# Reshaping a minibinder against a cyanobacterial DUF732 protein

The target, a DUF732 domain-containing protein from Cyanophyceae: MKKTLVLGLAGLAISAIALPSKGLANEPTKNPELHRRSMEYLTEFERVHQAAFGRTSAIASTDPTAVERWRTMLNWRIESALTYCKYLRNGGTPESDTMDAVAELIARNRQPTSKDTQTTAKELRQEFLVMMSIAPKHFCPEKAKL

The starting design, a 72-residue minibinder: VRERLARLAEESRARLPDGSRVFLEVDEEDPERNVVLFRVFRVDARGRVRSGLKIKVNAEGNFRLVSVRFRD

Computed backbone of the complex, before any changes:
Amino acid sequence: MKKTLVLGLAGLAISAIALPSKGLANEPTKNPELHRRSMEYLTEFERVHQAAFGRTSAIASTDPTAVERWRTMLNWRIESALTYCKYLRNGGTPESDTMDAVAELIARNRQPTSKDTQTTAKELRQEFLVMMSIAPKHFCPEKAKL
Amino acid sequence: VRERLARLAEESRARLPDGSRVFLEVDEEDPERNVVLFRVFRVDARGRVRSGLKIKVNAEGNFRLVSVRFRD
Repeated sequence: MKKTLVLGLAGLAISAIALPSKGLANEPTKNPELHRRSMEYLTEFERVHQAAFGRTSAIASTDPTAVERWRTMLNWRIESALTYCKYLRNGGTPESDTMDAVAELIARNRQPTSKDTQTTAKELRQEFLVMMSIAPKHFCPEKAKL
Repeated sequence: VRERLARLAEESRARLPDGSRVFLEVDEEDPERNVVLFRVFRVDARGRVRSGLKIKVNAEGNFRLVSVRFRD
């Protein structure tokens, strides 16, 4: 309970120093405009994800391993959005039914855990929905609202 | 491997309302990082492969879209 307020929007203010040494987001000097868009994307992603589904990716731990996993998650969000935009630019259409099926199949394929398949699929679908709804605005605006 | 193969054979496809199907295969595993790379195909109702994608998923449920391919 006491740790639910550790990192809000300010905790998503990601600097180049705080990102993992590998990944697109940690090289701002090579493509400063892409880096800026990536940070804006991550900020909006967390806002929309929290507002729409009541979930937060905010980190409450200073453990270096947990911080590294959190930074990896952030870089994967950026890279997924870029790949989704590449798909749209190459003639792909938003297909929510397909992504729902992908979430379900991945959830079925994961190793048994205490979390059930329905909950796992739901969480993946939520992540896909947020990405698909906001990624074009930040990375391929010509594909937004088509 | 055996457990994943049984799971793939049992739960490897889903039908969409338009009659197309989505198939999922394990392409690669990294057990040290608990990451699985999946290969996904969408096949239309006429049996044509329309698209494919590769997606990584880790133990926390985070994902990364790795690549998208159109038409094989």

The binder laid its strands across a mostly helical site. The target offered nonpolar side chains such as Trp76, Tyr87, Leu105, Ile106 and Phe128, along with charged ones such as Arg69, Glu79, Glu95 and Arg110. Nothing here was measured: every structure and outcome is a computed prediction.

Each trial made replacements in the binder and was compared with the reference, the best design up to that point.

## Trial 1: Arg7 to Phe, Ser12 to Asp, Ala14 to Phe

Arg7, in the binder's first helix, had no steady contact. Ser12 grazed the target's Leu105, and Ala14, on the first strand, rested against it.

Computed binding stayed about level, and the start remained the reference. Phe7 and Asp12 made no lasting contact, while Phe14 reached the target's Ala101, Glu104, Leu105 and Arg108. Small losses elsewhere may have offset that wider coverage.

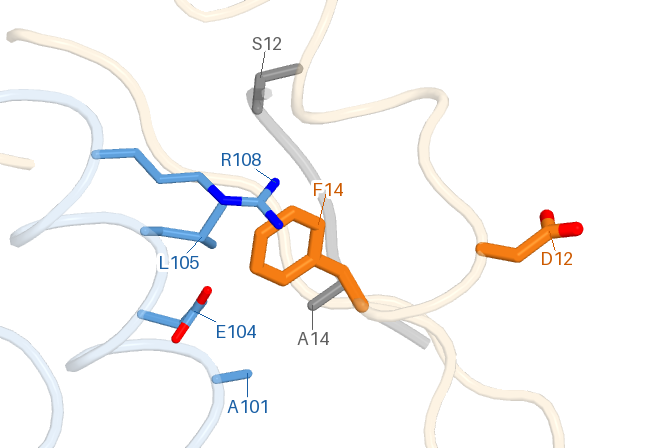
Ala14 to Phe and Ser12 to Asp near target Ala101, Glu104, Leu105 and Arg108, with old side chains gray, new ones orange and target residues blue. Throughout, dashed lines are the polar contacts of just the one model drawn; the discussion ignores those that don't recur across predictions.

## Trial 2: Leu16 to Asn, Lys56 to Ala

Leu16 lay against the target's Asp97 and Thr98, and Lys56, on the fourth strand, against its Trp76.

The variant was predicted to bind far worse and could not be placed reliably. Both replacements removed nonpolar surface, which may have loosened two separate patches.

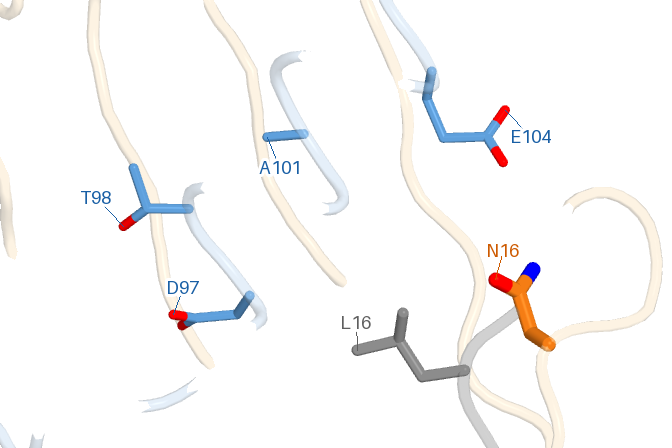
Leu16 to Asn beside target Asp97, Thr98, Ala101 and Glu104.

## Trial 3: Val22 to Leu, Gly61 to Glu, Phe70 to Thr

Val22, on the second strand, met the target's Ala101 and Leu105. On the fifth strand, Gly61 skimmed target Arg110 and Leu124, and Phe70 covered target Tyr87, Asn90 and Gly92.

Predicted affinity decreased sharply, with no dependable pose. Crowding at position 22 or 61 is plausible, but the effects could not be separated.

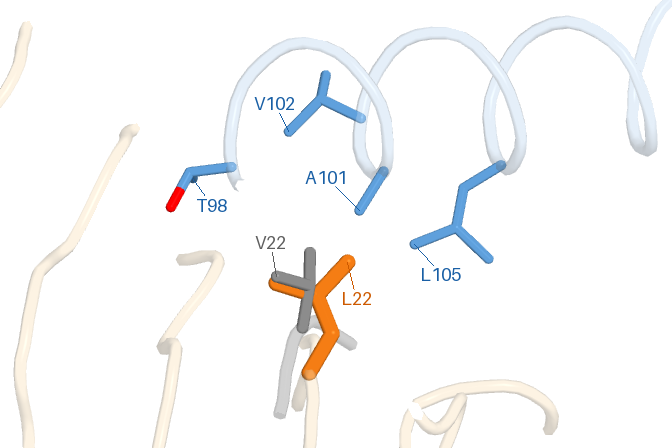
Val22 to Leu among target Thr98, Ala101, Val102 and Leu105.

## Trial 4: Phe38 to Tyr, Lys56 to Asp

Phe38, on the third strand, sat against the target's Ile106 and Asn109. Lys56 leaned on target Trp76.

Computed binding went up, and this design became the reference. Tyr38 kept the ring's contacts and added a hydrogen bond to Asn109, Asp56 still touched Trp76, and the binder's Leu53 gained target Met99. Tyrosine seems suited to a spot where a nonpolar side chain adjoins an amide, although neither replacement was tested alone.

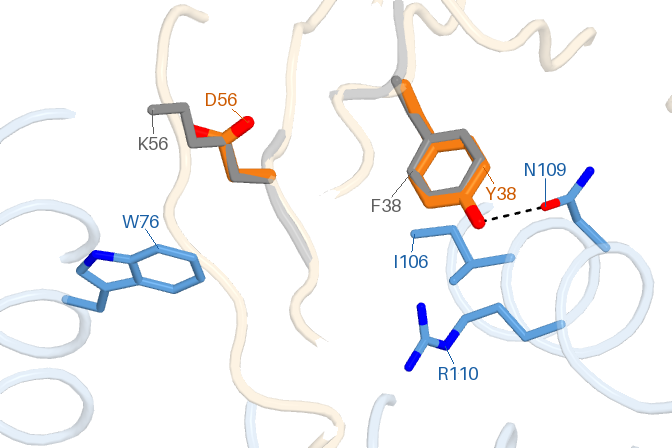
Phe38 to Tyr and Lys56 to Asp with target Trp76, Ile106, Asn109 and Arg110.

## Trial 5: Tyr38 to Arg, Val57 to Trp, Val68 to Tyr

Tyr38 held the target's Ile106 and Asn109, Val57 fitted against its Ile106 and Arg110, and Val68 touched its Tyr87.

This design was far inferior by the score, and its placement was uncertain. Arg38 would bring positive charge near target Arg110, and tryptophan may have been too large for valine's space.

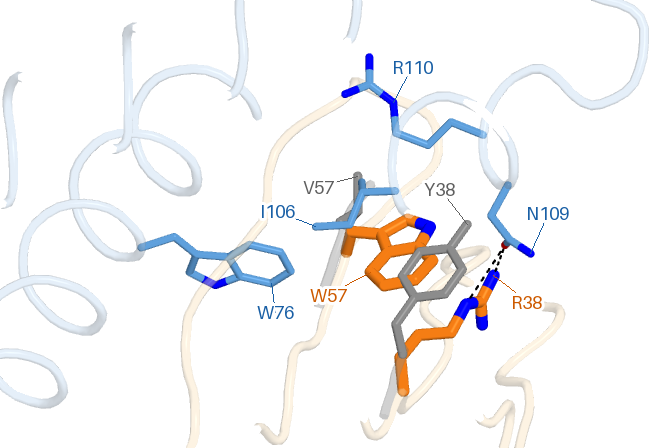
Val57 to Trp and Tyr38 to Arg near target Trp76, Ile106, Asn109 and Arg110.

## Trial 6: Asn62 to Pro, Val66 to Pro

Both positions lay on the fifth strand, where Asn62 contacted the target's Met73 and Val66 brushed its Thr83.

Computed binding went down steeply, and no convincing complex emerged. Proline lacks a backbone NH, so two of them may have distorted the strand whose Leu65 hydrogen-bonded to target Ser80 and Thr83.

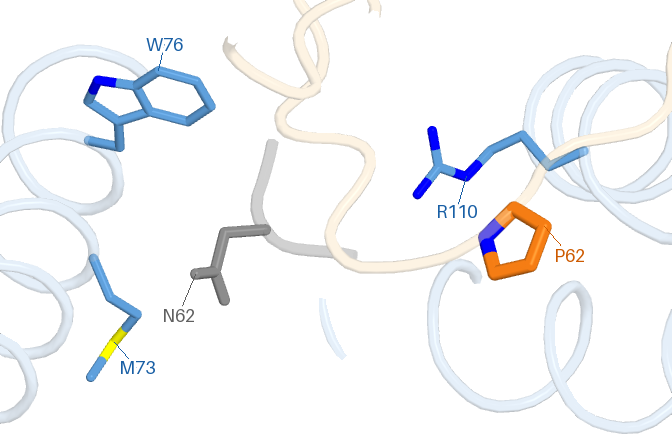
Asn62 to Pro, laid onto the earlier pose, near target Met73, Trp76 and Arg110.

## Trial 7: Asn62 to Arg, Arg64 to Leu

Asn62 touched the target's Met73. Arg64 lay along target Trp76 and formed a salt bridge with target Glu79.

The pair was predicted to bind much worse, without a trustworthy pose. Leucine could not pair with Glu79, and an arginine at position 62 evidently did not compensate.

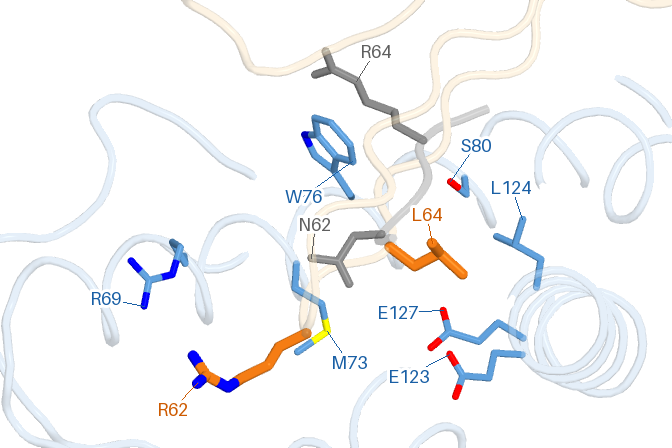
Arg64 to Leu and Asn62 to Arg, laid onto the earlier pose, near target Arg69, Met73, Trp76 and Glu127.

## Trial 8: Arg13 to Asp, Pro17 to Lys

Arg13 made a backbone hydrogen bond to the target's Arg108, and Pro17, in a loop, rested on its Asp97.

Predicted affinity hardly moved, so the reference stood. Asp13 kept the bond, as a backbone interaction can despite a charge reversal. Lys17 found no stable partner, suggesting that the proline contact mattered little.

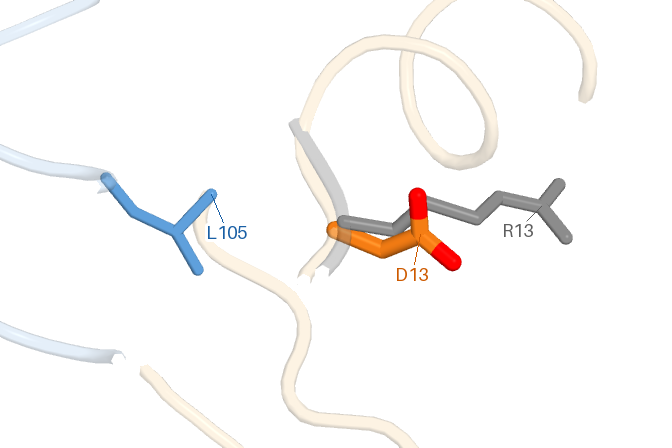
Arg13 to Asp near target Leu105.

## Trial 9: Asp56 to Lys, Phe63 to Pro

Asp56 adjoined the target's Trp76, while Phe63 nestled among its Ser80, Glu127, Phe128 and Met131.

The result was about equal by the score and was not carried forward. The restored Lys56 also touched Trp76, and Pro63 met target Leu124, Glu127 and Phe128. A small nonpolar ring could apparently serve here, and the charge at position 56 did not look decisive.

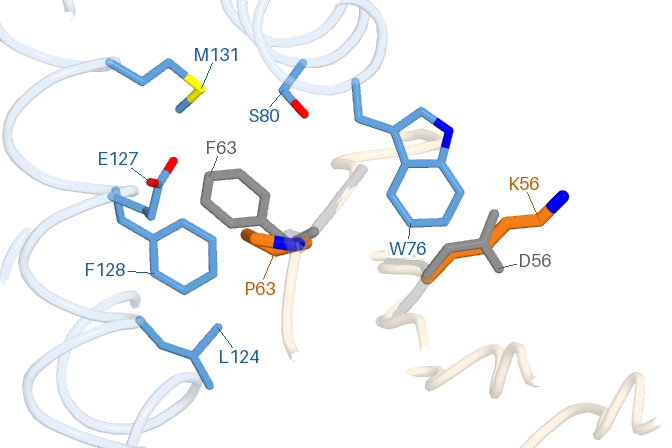
Phe63 to Pro and Asp56 to Lys with target Trp76, Leu124, Glu127 and Phe128.

## Trial 10: Asn58 to Tyr, Ala59 to Leu, Arg64 to Asn

Asn58 touched the target's Trp76 and made a backbone hydrogen bond to its Arg110, which the loop residue Ala59 only grazed. Arg64 paired with target Glu79.

Predicted affinity decreased greatly, and the binder shifted. Tyr58 kept Trp76 and Leu59 met Arg110, but Asn64 merely brushed Arg110. Losing both the backbone bond and the salt bridge probably contributed.

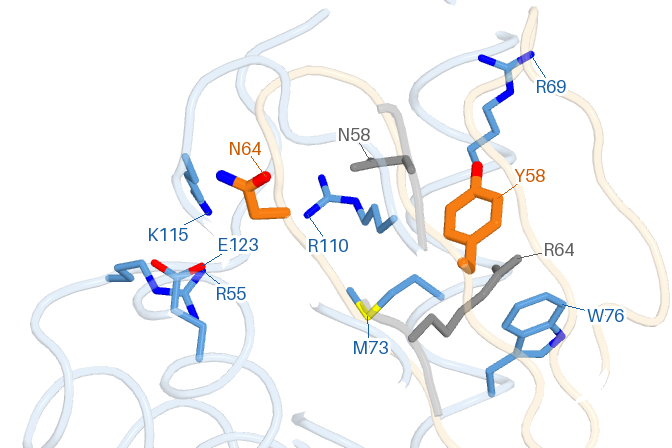
Arg64 to Asn and Asn58 to Tyr, with the old binder laid onto the new pose, near target Met73, Trp76 and Arg110.

## Trial 11: Gly61 to Ile, Phe70 to Gln

Gly61 passed close to the target's Arg110 and Leu124, and Phe70 rested on its Tyr87.

Computed binding went down a long way. Ile61 made no steady contact, and Gln70 only skimmed Tyr87 and the target loop from Gly91 to Thr93. Both trials that replaced Gly61 fared badly, hinting at a need for glycine's flexibility, but both also changed Phe70.

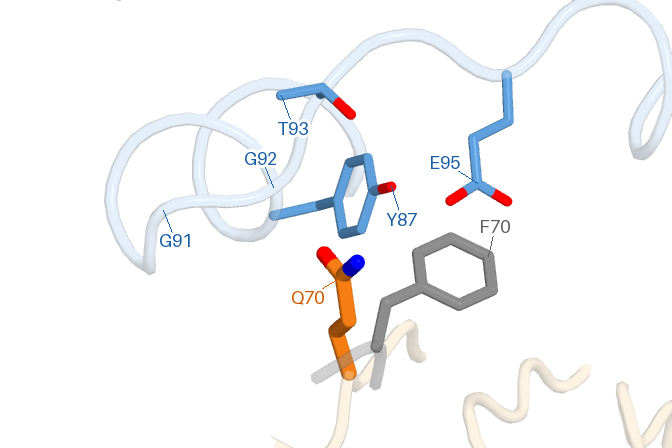
Phe70 to Gln beside target Tyr87, Gly91, Gly92 and Thr93.

## Trial 12: Val22 to Lys, Val57 to Glu

Val22 faced the target's Ala101 and Leu105, and Val57 its Ile106 and Arg110.

The design was predicted to bind far worse, in a shifted pose. Lys22 hydrogen-bonded to target Thr98 and Glu57 formed a salt bridge with Arg110, yet neither kept valine's nonpolar partners. The new polar bonds apparently could not repay that loss.

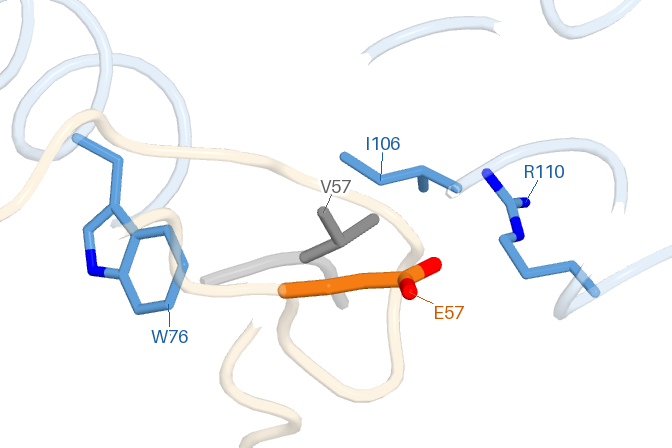
Val57 to Glu near target Trp76, Ile106 and Arg110.

## Trial 13: Arg42 to Leu, Phe63 to Asn

Arg42, on the third strand, formed a salt bridge with the target's Glu95. Phe63 occupied the patch around target Phe128 and Met131.

The variant was markedly inferior by the score, and the binder moved. Leu42 only grazed target Thr98, and Asn63 ended up loosely near target Gln111 and Thr120. Unlike proline, polar asparagine may be a poor match for the Phe128 patch, though the lost salt bridge could equally be responsible.

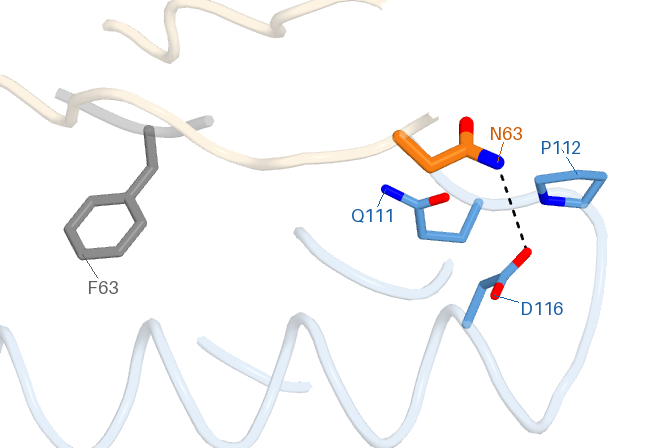
Phe63 to Asn, with the old binder laid onto the new pose, near target Gln111, Pro112 and Asp116.

## Trial 14: Leu16 to Arg, Glu60 to Phe, Arg71 to Met

Leu16 lay on the target's Asp97 and Thr98, and Glu60, in a loop, formed a salt bridge with its Arg69. Arg71 had no steady partner.

Predicted affinity decreased. Arg16 made only glancing contact despite the nearby acid, Phe60 touched Arg69 without a charge pair, and Met71 stayed unengaged. Looser packing and the missing salt bridge are both likely causes.

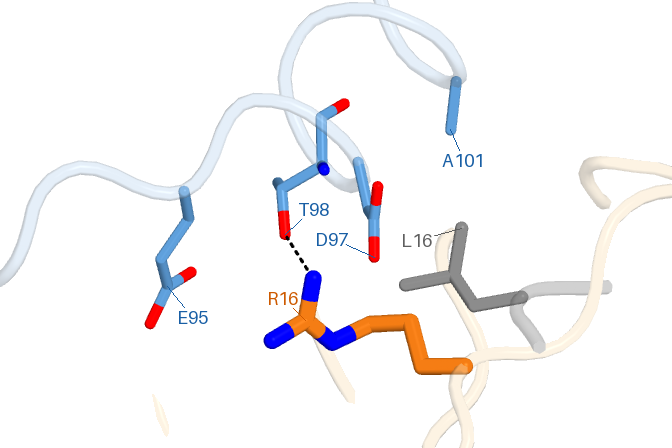
Leu16 to Arg beside target Glu95, Asp97, Thr98 and Ala101.

## Trial 15: Arg64 to Asp, Ser67 to Phe

Arg64 engaged the target's Trp76 and Glu79, while Ser67 lightly touched its Thr83.

Computed binding went down heavily, leaving no reliable pose. Asp64 would be expected to repel Glu79, and Phe67 may have crowded the target's helix.

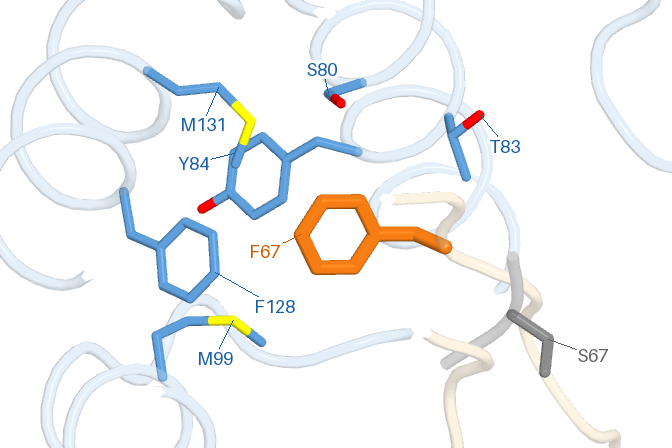
Ser67 to Phe among target Ser80, Thr83, Tyr84 and Met131.

## Trial 16: Ser12 to Asp, Tyr38 to Ser, Glu60 to Thr

Ser12 brushed the target's Leu105, Tyr38 engaged its Ile106 and Asn109, and Glu60 paired with its Arg69.

This combination was predicted to bind much worse. Asp12 remained marginal, Ser38 lost touch with the target, and Thr60 met Arg69 without a salt bridge. Asp12 had been tolerated in trial 1, so suspicion falls on the other two replacements.

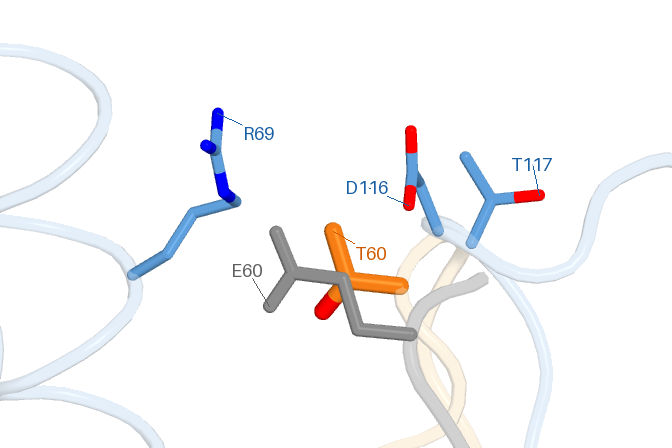
Glu60 to Thr near target Arg69, Asp116 and Thr117.

## Trial 17: Ala14 to Leu, Val68 to Met, Phe70 to Lys

Ala14 touched the target's Leu105, while Val68 and Phe70 both rested on its Tyr87.

Predicted affinity increased, making this the new reference. Leu14 spread over target Ala101, Glu104, Leu105 and Arg108, Met68 kept Tyr87, and Lys70 met target Gly92. The binder's Leu65 also picked up target Tyr84. Phe14 had reached the same residues in trial 1 without a gain, so contacts alone do not explain the improvement, and no single replacement can take credit.

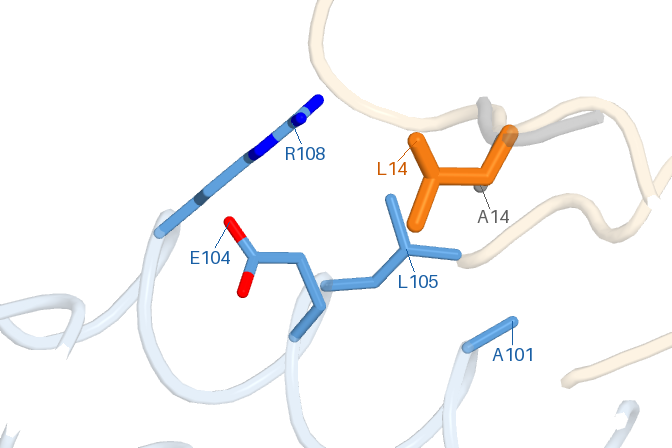
Ala14 to Leu against target Ala101, Glu104, Leu105 and Arg108.

## The resulting design

The best design came from trial 17 and carried Leu14, Tyr38, Asp56, Met68 and Lys70. It was predicted to bind far better than the start, with a confidently modelled interface.

Its sequence: VRERLARLAEESRLRLPDGSRVFLEVDEEDPERNVVLYRVFRVDARGRVRSGLKIDVNAEGNFRLVSMRKRD

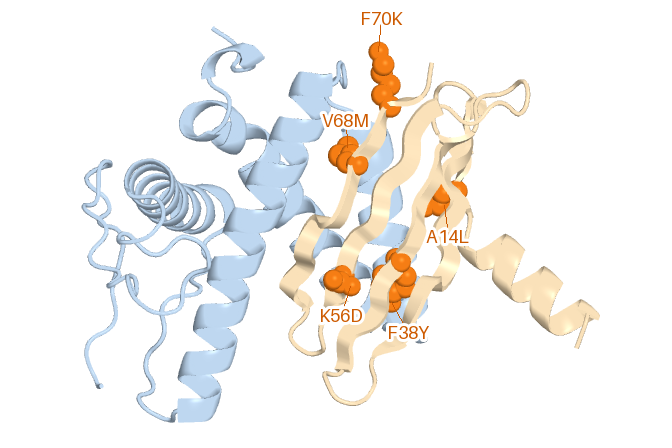
The whole final complex, with the target pale blue, the binder pale orange and side chains that differ from the start as orange spheres.

## What this target wants from a binder

Replacements always came in groups, so these preferences are inferences. The predictions favor nonpolar cover for the target helix bearing Ala101, Leu105 and Ile106, supplied by the binder's Leu14, Leu24 and Ile55 and its compact Val22 and Val57. At binder position 38 they favor an aromatic ring, with tyrosine also able to hydrogen-bond to target Asn109. Binder positions 16, 63 and 68 appear to suit nonpolar side chains, facing target Asp97, Phe128 and Tyr87 respectively.

The predictions also favor keeping three salt bridges: binder Arg42 to target Glu95, Glu60 to Arg69, and Arg64 to Glu79. Backbone hydrogen bonds from binder Asn58 to target Arg110, and from binder Leu65 to target Ser80 and Thr83, complete the interface.

Binder positions 13, 17 and 56 look permissive, and position 70 did not require a ring alongside Leu14 and Met68. The predictions argue against charge or extra bulk at binder positions 22 and 57, losing the ring at 38, replacing Gly61 or Arg64, and placing prolines at 62 and 66 together.